Scientist: The binder is a nanobody, and its target is tetratricopeptide repeat protein 7A.

Target: MITRTGRLLVRTGRVHLGEKVLRDAVQAHSTSHEAWSGLGEALQSRGSSQAPDCFLTALELEASCPIRPFTIIPREL

Starting design: QVQLQESGGGLVQAGGSLRLSCAASGSISSFSRHTWYRQAPGKQREWVATMTSIGILIYASSVEGRFTLSRDNAKNTVYLQMNSLKPEDTAVYYCNLYDDYGRYWGQGTQVTVSS

Computed backbone of the complex, before any changes:
Amino acid sequence: MITRTGRLLVRTGRVHLGEKVLRDAVQAHSTSHEAWSGLGEALQSRGSSQAPDCFLTALELEASCPIRPFTIIPREL
Amino acid sequence: QVQLQESGGGLVQAGGSLRLSCAASGSISSFSRHTWYRQAPGKQREWVATMTSIGILIYASSVEGRFTLSRDNAKNTVYLQMNSLKPEDTAVYYCNLYDDYGRYWGQGTQVTVSS
């Protein structure tokens, strides 16, 4: 998986290469919370102020499929 | 500092369209993040869509294909174009801005979709 490769690169010190792979991952899989979290890790390791945006995006995507129902309320109108 | 003003809400029939605006007053970073949430009466607030600071647009599955984000940097305004509206889209819509200076919320704008 491209995301796992990018995260491994970041965690082993190849931060700029890992970041590039993770940017490609979010472009290809923009609804993947793992891809966004990985990009956040890459940006955080180089001190980018954009890292929180990626982590927040990952949280939004993960929360959009919570155990609690997304209510499309069936209703007579 | 930064204040957000939503506008463009209203009453519309199912299948119709509305365009919401979120205008920011003050200075905001070019890497700001803009998010729309909505809350129907008695429900939890629901994420709708985000324009990330790197320019990627993401949407909740319930609105994907129907809602579109855009931005006018000259006006510090983000738009949410809502097409093919359903009664289930009825809610107060809030915009949120996150940037280097902080997080900011608007007061909300009501959207009501009748059948």
């Amino acid at each position: 998986m491209i995301t796992r490769t990018g995260r491994l690169l970041v965690r082993t010190g190849r931060v700029h290469l890992g970041e590039k792979v993770l940017r490609d991952a979010v472009q290809a899989h923009s609804t993947s919370h793992e891809a966004w979290s990985g990009l956040g890790e890459a940006l955080q390791s180089r001190g980018s102020s954009q890292a929180p945006d990626c982590f927040l995006t990952a949280l939004e995507l993960e929360a959009s499929c919570p155990i609690r129902p997304f209510t499309i309320i069936p209703r007579e109108l | 500092q930064v204040q957000l003003q939503e506008s463009g809400g209203g009453l519309v029939q199912a299948g119709g369209s509305l365009r919401l605006s979120c205008a920011a007053s003050g200075s905001i970073s070019s890497f700001s993040r803009h998010t729309w949430y909505r809350q129907a009466p008695g429900k939890q607030r629901e994420w709708v869509a985000t324009m990330t600071s790197i320019g990627i647009l993401i949407y909740a599955s319930s609105v994907e294909g129907r809602f579109t984000l855009s931005r006018d940097n000259a006006k510090n305004t983000v738009y949410l174009q809502m097409n093919s509206l359903k009664p289930e889209d009825t809610a107060v819509y809030y915009c949120n801005l996150y940037d280097d200076y902080g997080r900011y919320w608007g007061q909300g704008t009501q959207v009501t979709v009748s059948s």

How does it sit?

Colleague: Mostly against helices. Numbering sequentially rather than by an antibody scheme, CDR1's Arg33 forms salt bridges with the target's Asp53 and Glu60. CDR2 lays Thr52, Ile54 and Ile56 against target Trp36, framework Trp47 meets target Glu60, Leu61 and Ser64, and CDR3's Tyr98 covers target Pro52 and Leu56. Every structure and every shift in binding here comes from computation, not measurement.

Scientist: Take F31E+D100A. Phe31 rests against target Gln50, and Asp100 in CDR3 grazes target Ser49. Say whether the pair raises predicted binding.

Colleague: It does, and this becomes the working design. Glu31 stays against Gln50 and adds a hydrogen bond to Ser49, while Ala100 makes no lasting contact. The new bond may help, as may shedding a nearly idle charge; the two cannot be separated.

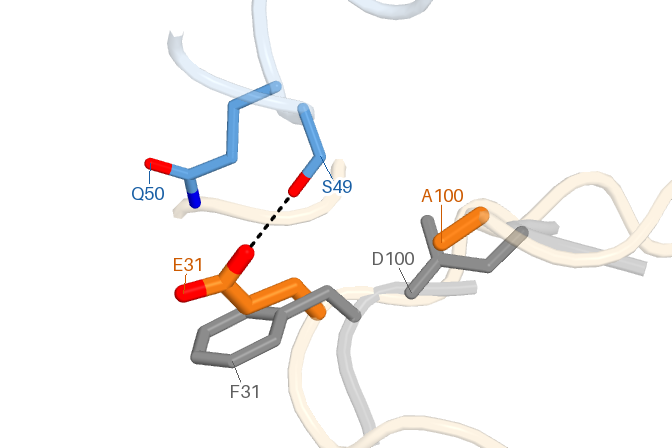
F31E+D100A beside target Ser49 and Gln50, with old side chains gray, new ones orange and target residues blue. Each close-up shows one of several predicted models, with close polar atoms joined by dashes; a bond that most other predictions lack is treated as absent in the text.

Scientist: In I54L+I56F, both isoleucines touch target Trp36, and Ile56 also reaches target Val26 and Gln27. Does this bring stronger predicted binding than the working design's?

Colleague: Yes, stronger, so both changes carry forward. Those contacts persist, with Leu54 extending to target Gln50 and Phe56 to target Ser30. The new shapes probably cover the surface around Trp36 more fully.

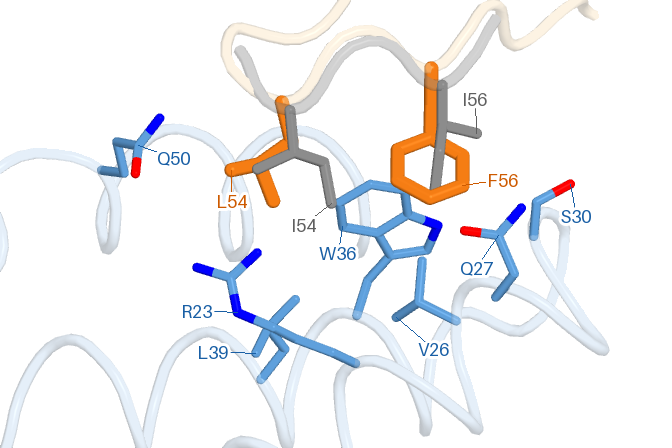
I54L+I56F with target Val26, Gln27, Ser30, Trp36 and Gln50.

Scientist: Consider R33H+S53N. Besides its salt bridges, Arg33 hydrogen-bonds to target Thr57, and Ser53 in CDR2 hydrogen-bonds to target Asp53. Is the mutant tolerated without loss of predicted affinity?

Colleague: No, much is lost, and no reliable binding arrangement emerges. Histidine is shorter than arginine and mostly neutral, so it probably cannot span the two acids, though Asn53 could share the blame.

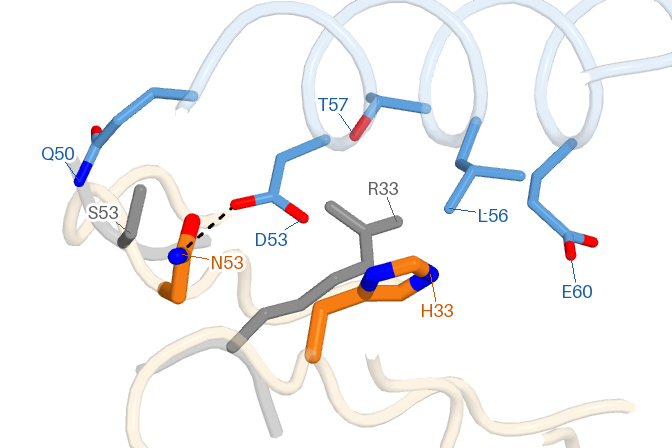
R33H+S53N near target Asp53, Thr57 and Glu60.

Scientist: S53Y+L54D replaces that same serine and the leucine lying against target Trp36 and Gln50. Tag its predicted binding: better, worse or tie.

Colleague: Far worse, with no dependable model of the complex. Tyrosine may crowd the serine's spot, and aspartate brings a charge to a largely nonpolar patch. Either could be enough.

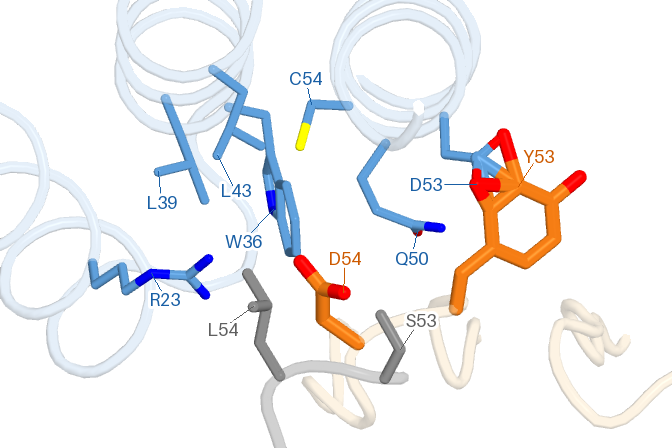
S53Y+L54D near target Trp36, Leu39, Gln50 and Asp53.

Scientist: With E31F+L54A, both old residues touch target Gln50, and Leu54 also meets target Trp36. Say whether expected binding rises.

Colleague: It doesn't; it falls sharply, and the binder's placement becomes uncertain. The starting design accommodates Phe31, so I suspect alanine is too small to cover Trp36, but that change isn't tested alone.

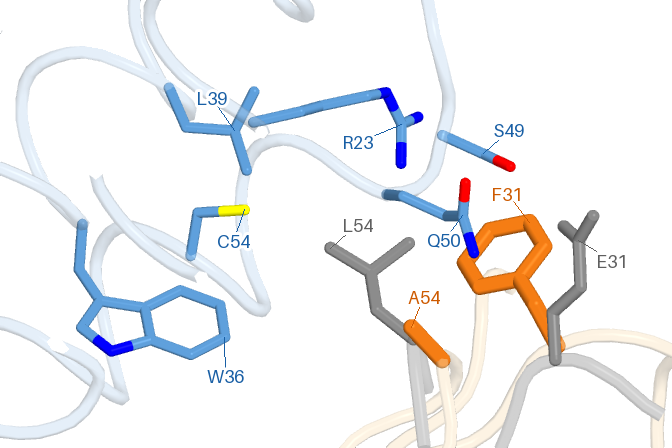
E31F+L54A laid onto the earlier design's pose, near target Trp36, Ser49 and Gln50.

Scientist: R33Q+T35S alters the arginine bridging target Asp53 and Glu60, and a CDR1 threonine that only brushes Glu60. Is stronger binding predicted than for the working design?

Colleague: No, it weakens greatly, leaving no trustworthy pose. Glutamine can hydrogen-bond but cannot form salt bridges. Since Thr35 contributes little contact, the missing charge is the likelier cause.

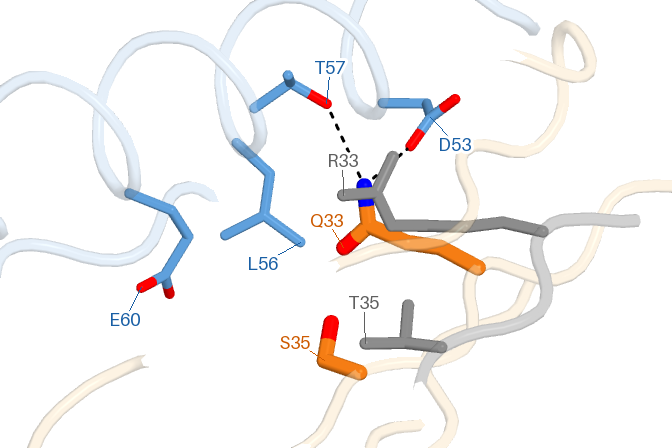
R33Q+T35S near target Asp53, Thr57 and Glu60.

Scientist: R33H+S53T changes two binder residues that both bond to target Asp53. Is it tolerated without a loss in modelled affinity?

Colleague: No, the loss is large, and the model cannot place the binder with confidence. Threonine retains a hydroxyl, yet the result resembles the earlier His33 mutant. That points toward losing arginine, without clearing threonine's extra methyl group.

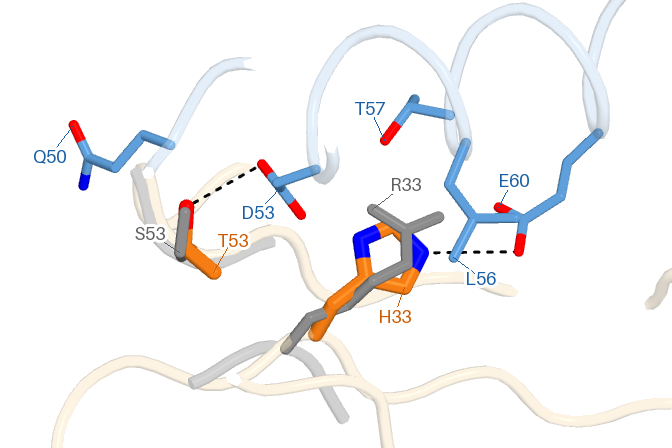
R33H+S53T near target Gln50, Asp53 and Glu60.

Scientist: For E31F+F56R, Glu31 touches target Gln50, while Phe56 lies across target Val26, Gln27, Ser30 and Trp36. Is the prediction better, worse or a tie?

Colleague: Much worse, without a convincing docked structure. A flexible, charged arginine seems a poor substitute for a flat ring against valine and tryptophan, although the change at 31 clouds the attribution.

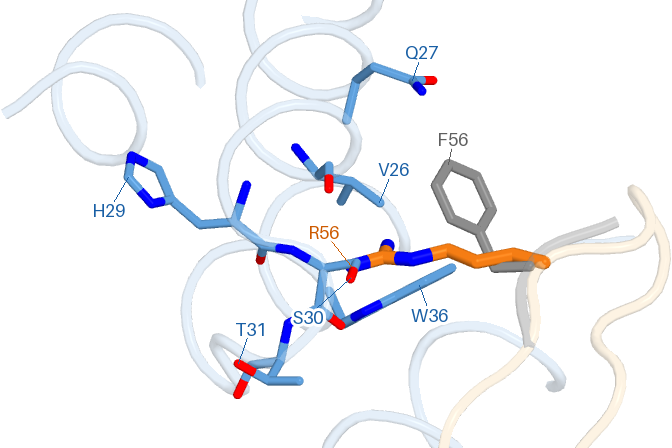
F56R from this mutant, laid onto the earlier design's pose near target Val26, Gln27, Ser30 and Trp36.

Scientist: F56L+I58Y swaps that ring and CDR2's Ile58, which contacts target Ser30 and Leu61. Say whether it raises computed binding.

Colleague: It doesn't; binding drops steeply, and the pose is unresolved. Leucine may cover less surface, and tyrosine may crowd its neighbors. Still, the start has a nonaromatic residue at 56, so losing the ring seems an incomplete explanation.

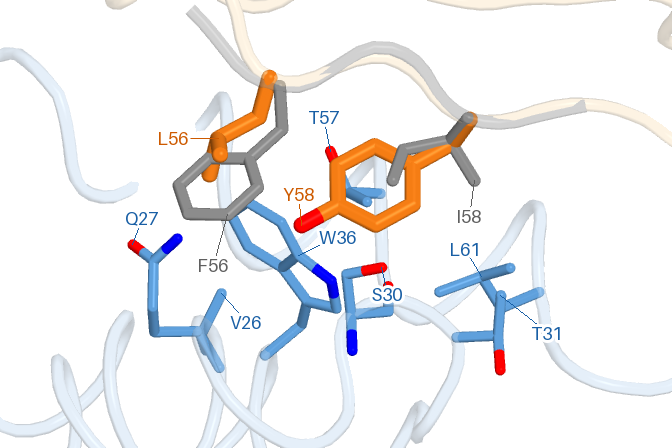
F56L+I58Y laid onto the earlier design's pose, near target Val26, Ser30, Trp36 and Leu61.

Scientist: Y98N+R103Y lies in CDR3. Tyr98 covers target Pro52 and Leu56, and Arg103 just skims Leu56. Should we expect stronger binding than the working design's?

Colleague: No, predicted binding weakens. Asn98 hardly reaches Leu56, while Tyr103 hydrogen-bonds to the backbone of target Pro74. That bond apparently cannot make up for the lost nonpolar contact.

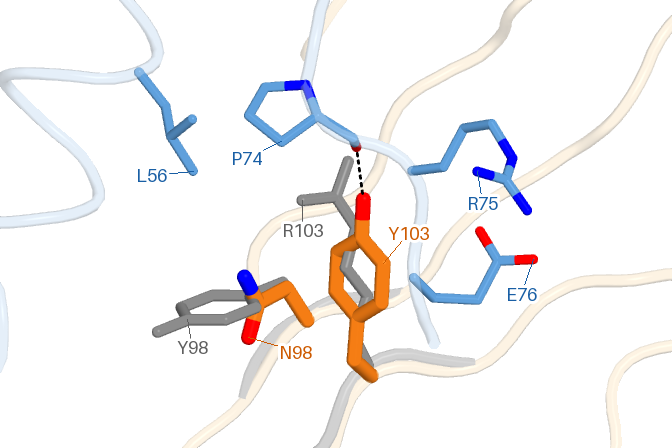
Y98N+R103Y near target Leu56 and Pro74, with the old binder laid onto the new pose.

Scientist: S53D alone replaces the serine that hydrogen-bonds to target Asp53. Is predicted affinity preserved?

Colleague: No, it declines. The binder's new aspartate bonds to target Gln50 and keeps a backbone bond to target Asp53, but two negative charges now sit close together. Their repulsion probably outweighs the gains, and binder Tyr37 also loses a hydrogen bond to target Glu60.

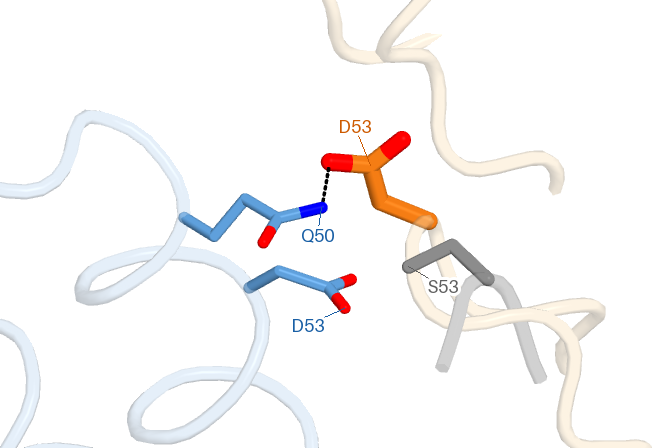
S53D beside target Gln50 and Asp53.

Scientist: T52N changes the CDR2 threonine resting against target Trp36. Tag its predicted binding as better, worse or tie.

Colleague: Better, and it joins the working design. Asn52 trades the Trp36 contact for a hydrogen bond to target Thr57, which its longer amide side chain seems well placed to reach. Binder Thr50 and Ile58 gain contact with that helix, though Tyr37 and Trp47 lose their hydrogen bonds to target Glu60.

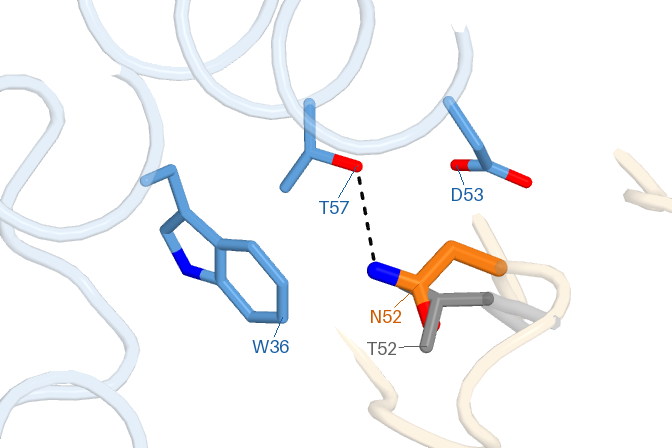
T52N with target Trp36, Asp53 and Thr57.

Scientist: In E31I+L54F, Glu31 bonds to target Ser49 and touches target Gln50, while Leu54 contacts target Trp36, Gln50 and Cys54. Say whether predicted binding goes up.

Colleague: It does, and both changes are kept. Ile31 holds the Gln50 contact without the Ser49 bond, so that bond looks dispensable. Phe54 retains leucine's partners and adds target Leu39, Leu43 and Asp53, while binder Ser53 gains a hydrogen bond to Gln50. The ring plausibly fills a nonpolar pocket better, though Ile31 may contribute too.

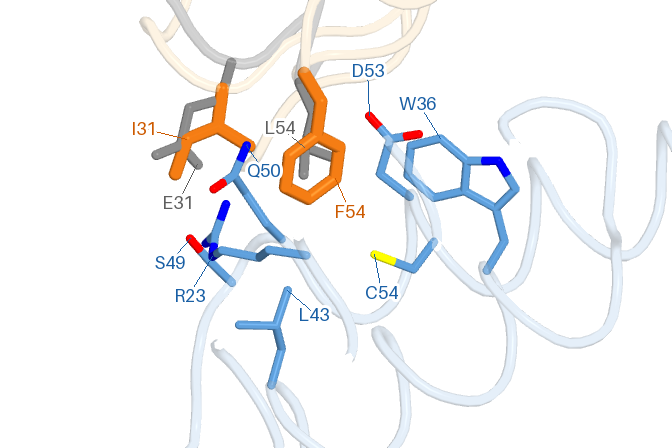
E31I+L54F with target Trp36, Leu43, Ser49, Gln50 and Cys54.

Scientist: Now F56R by itself, where the ring still touches target Val26, Gln27, Ser30 and Trp36. Does it outdo the working design in predicted binding?

Colleague: No, binding is far weaker, with no credible pose. Here the one change is responsible. This patch probably needs nonpolar cover and offers no acidic partner for arginine's charge.

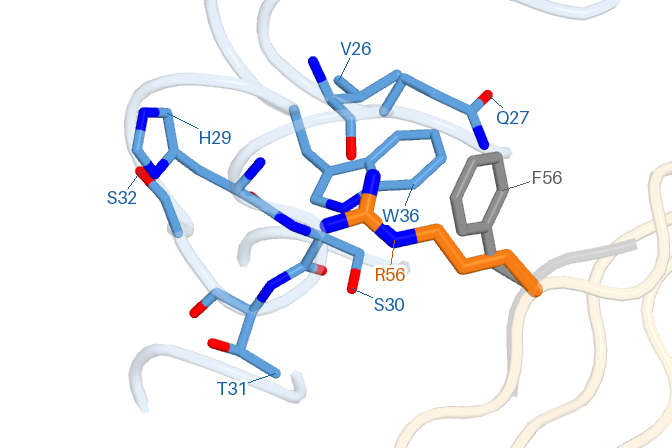
F56R laid onto the earlier design's pose, near target Val26, Gln27, Ser30 and Trp36.

Scientist: For I58Y+Y98L, Ile58 now lies against target Thr57, Glu60 and Leu61, and Tyr98 against target Leu56. Is the pair tolerated without losing expected affinity?

Colleague: No, affinity is lost. Tyr58 keeps those contacts and hydrogen-bonds to Glu60, but Leu98 scarcely meets Leu56. Binder Phe56 also leaves target Val26 and Gln27, and binder Trp47 leaves target Ser64. The bulkier residue at 58 may nudge the binder aside, or the smaller one at 98 may fall short.

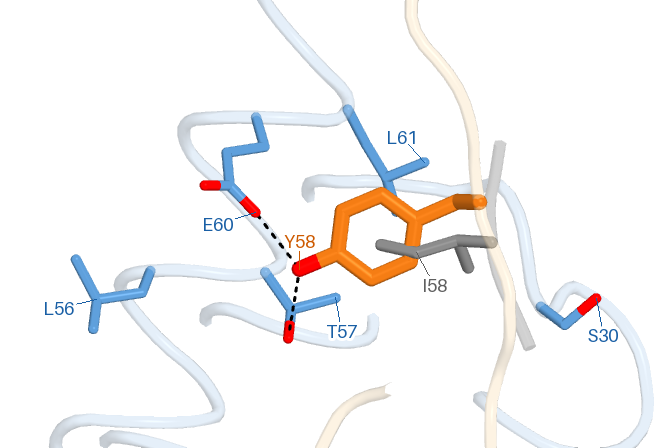
I58Y from this mutant, near target Thr57, Glu60 and Leu61.

Scientist: N52T+F56R replaces the asparagine bonded to target Thr57 and the ring on target Val26 and Trp36. Better, worse or tie in the predictions?

Colleague: Far worse, and the complex has no well-defined arrangement. Each change goes against an earlier single-change result, and Arg56 could account for a drop this large by itself.

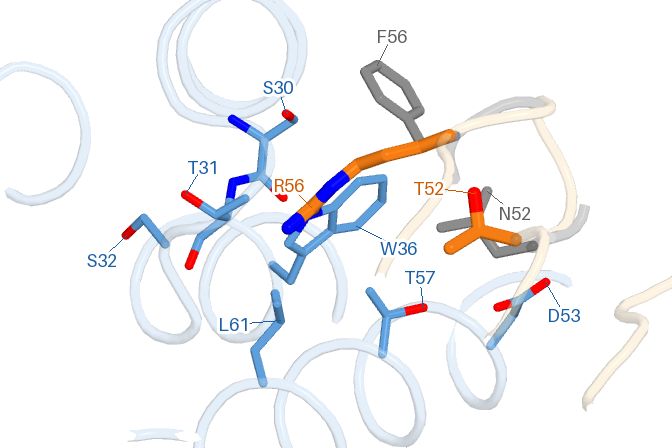
N52T+F56R laid onto the earlier design's pose, near target Ser30, Trp36 and Thr57.

Scientist: R33K+Y98V changes the arginine linking target Asp53, Thr57 and Glu60, and the tyrosine on target Leu56. Say whether it raises predicted binding.

Colleague: It doesn't; it lowers it greatly. Lys33 keeps only the Glu60 salt bridge, Val98 makes no sustained contact, and binder Phe54 loses touch with target Asp53. Arginine's broad, forked tip probably engages several partners in a way lysine cannot, though losing tyrosine may matter as well.

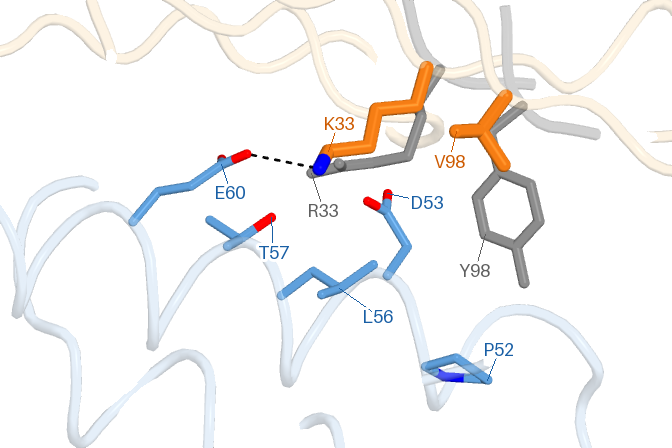
R33K+Y98V with target Asp53, Leu56, Thr57 and Glu60.

Scientist: Which design comes out best overall?

Colleague: The one carrying F31I+T52N+I54F+I56F+D100A relative to the start. Its interface is modelled confidently, and its predicted binding is far better.

Final design: QVQLQESGGGLVQAGGSLRLSCAASGSISSISRHTWYRQAPGKQREWVATMNSFGFLIYASSVEGRFTLSRDNAKNTVYLQMNSLKPEDTAVYYCNLYDAYGRYWGQGTQVTVSS

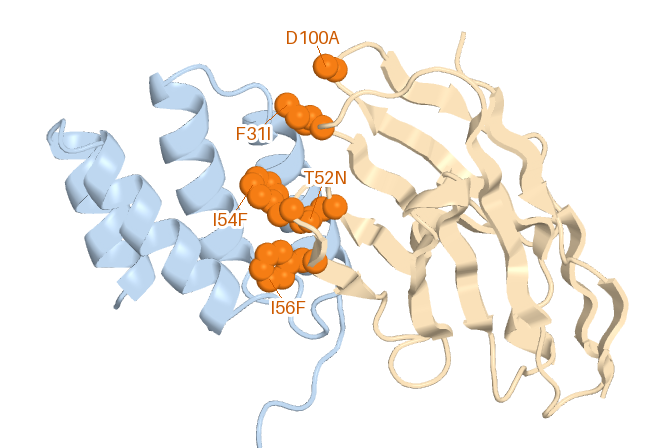
The final complex, with the target pale blue, the binder pale orange and side chains that differ from the start as orange spheres.

Scientist: So what does this target want from a binder?

Colleague: The predictions favor nonpolar cover around target Trp36, beside a polar network along target Asp53, Thr57 and Glu60. Binder Phe54 supplies that cover toward target Leu39 and Leu43, and Phe56 toward target Val26. The network favors binder Arg33 between the acids, Asn52 bonding to Thr57, and a small, neutral Ser53, with Thr50 and Trp47 meeting Glu60. Around these, binder Ile58 suits target Leu61 and Tyr98 suits target Leu56, while position 31 appears more permissive.

The clearest things to avoid in the binder are arginine at 56 and aspartate at 53. Replacing Arg33, shrinking or charging position 54, putting tyrosine at 58 and shrinking Tyr98 also accompany weaker predicted binding, though always alongside another change.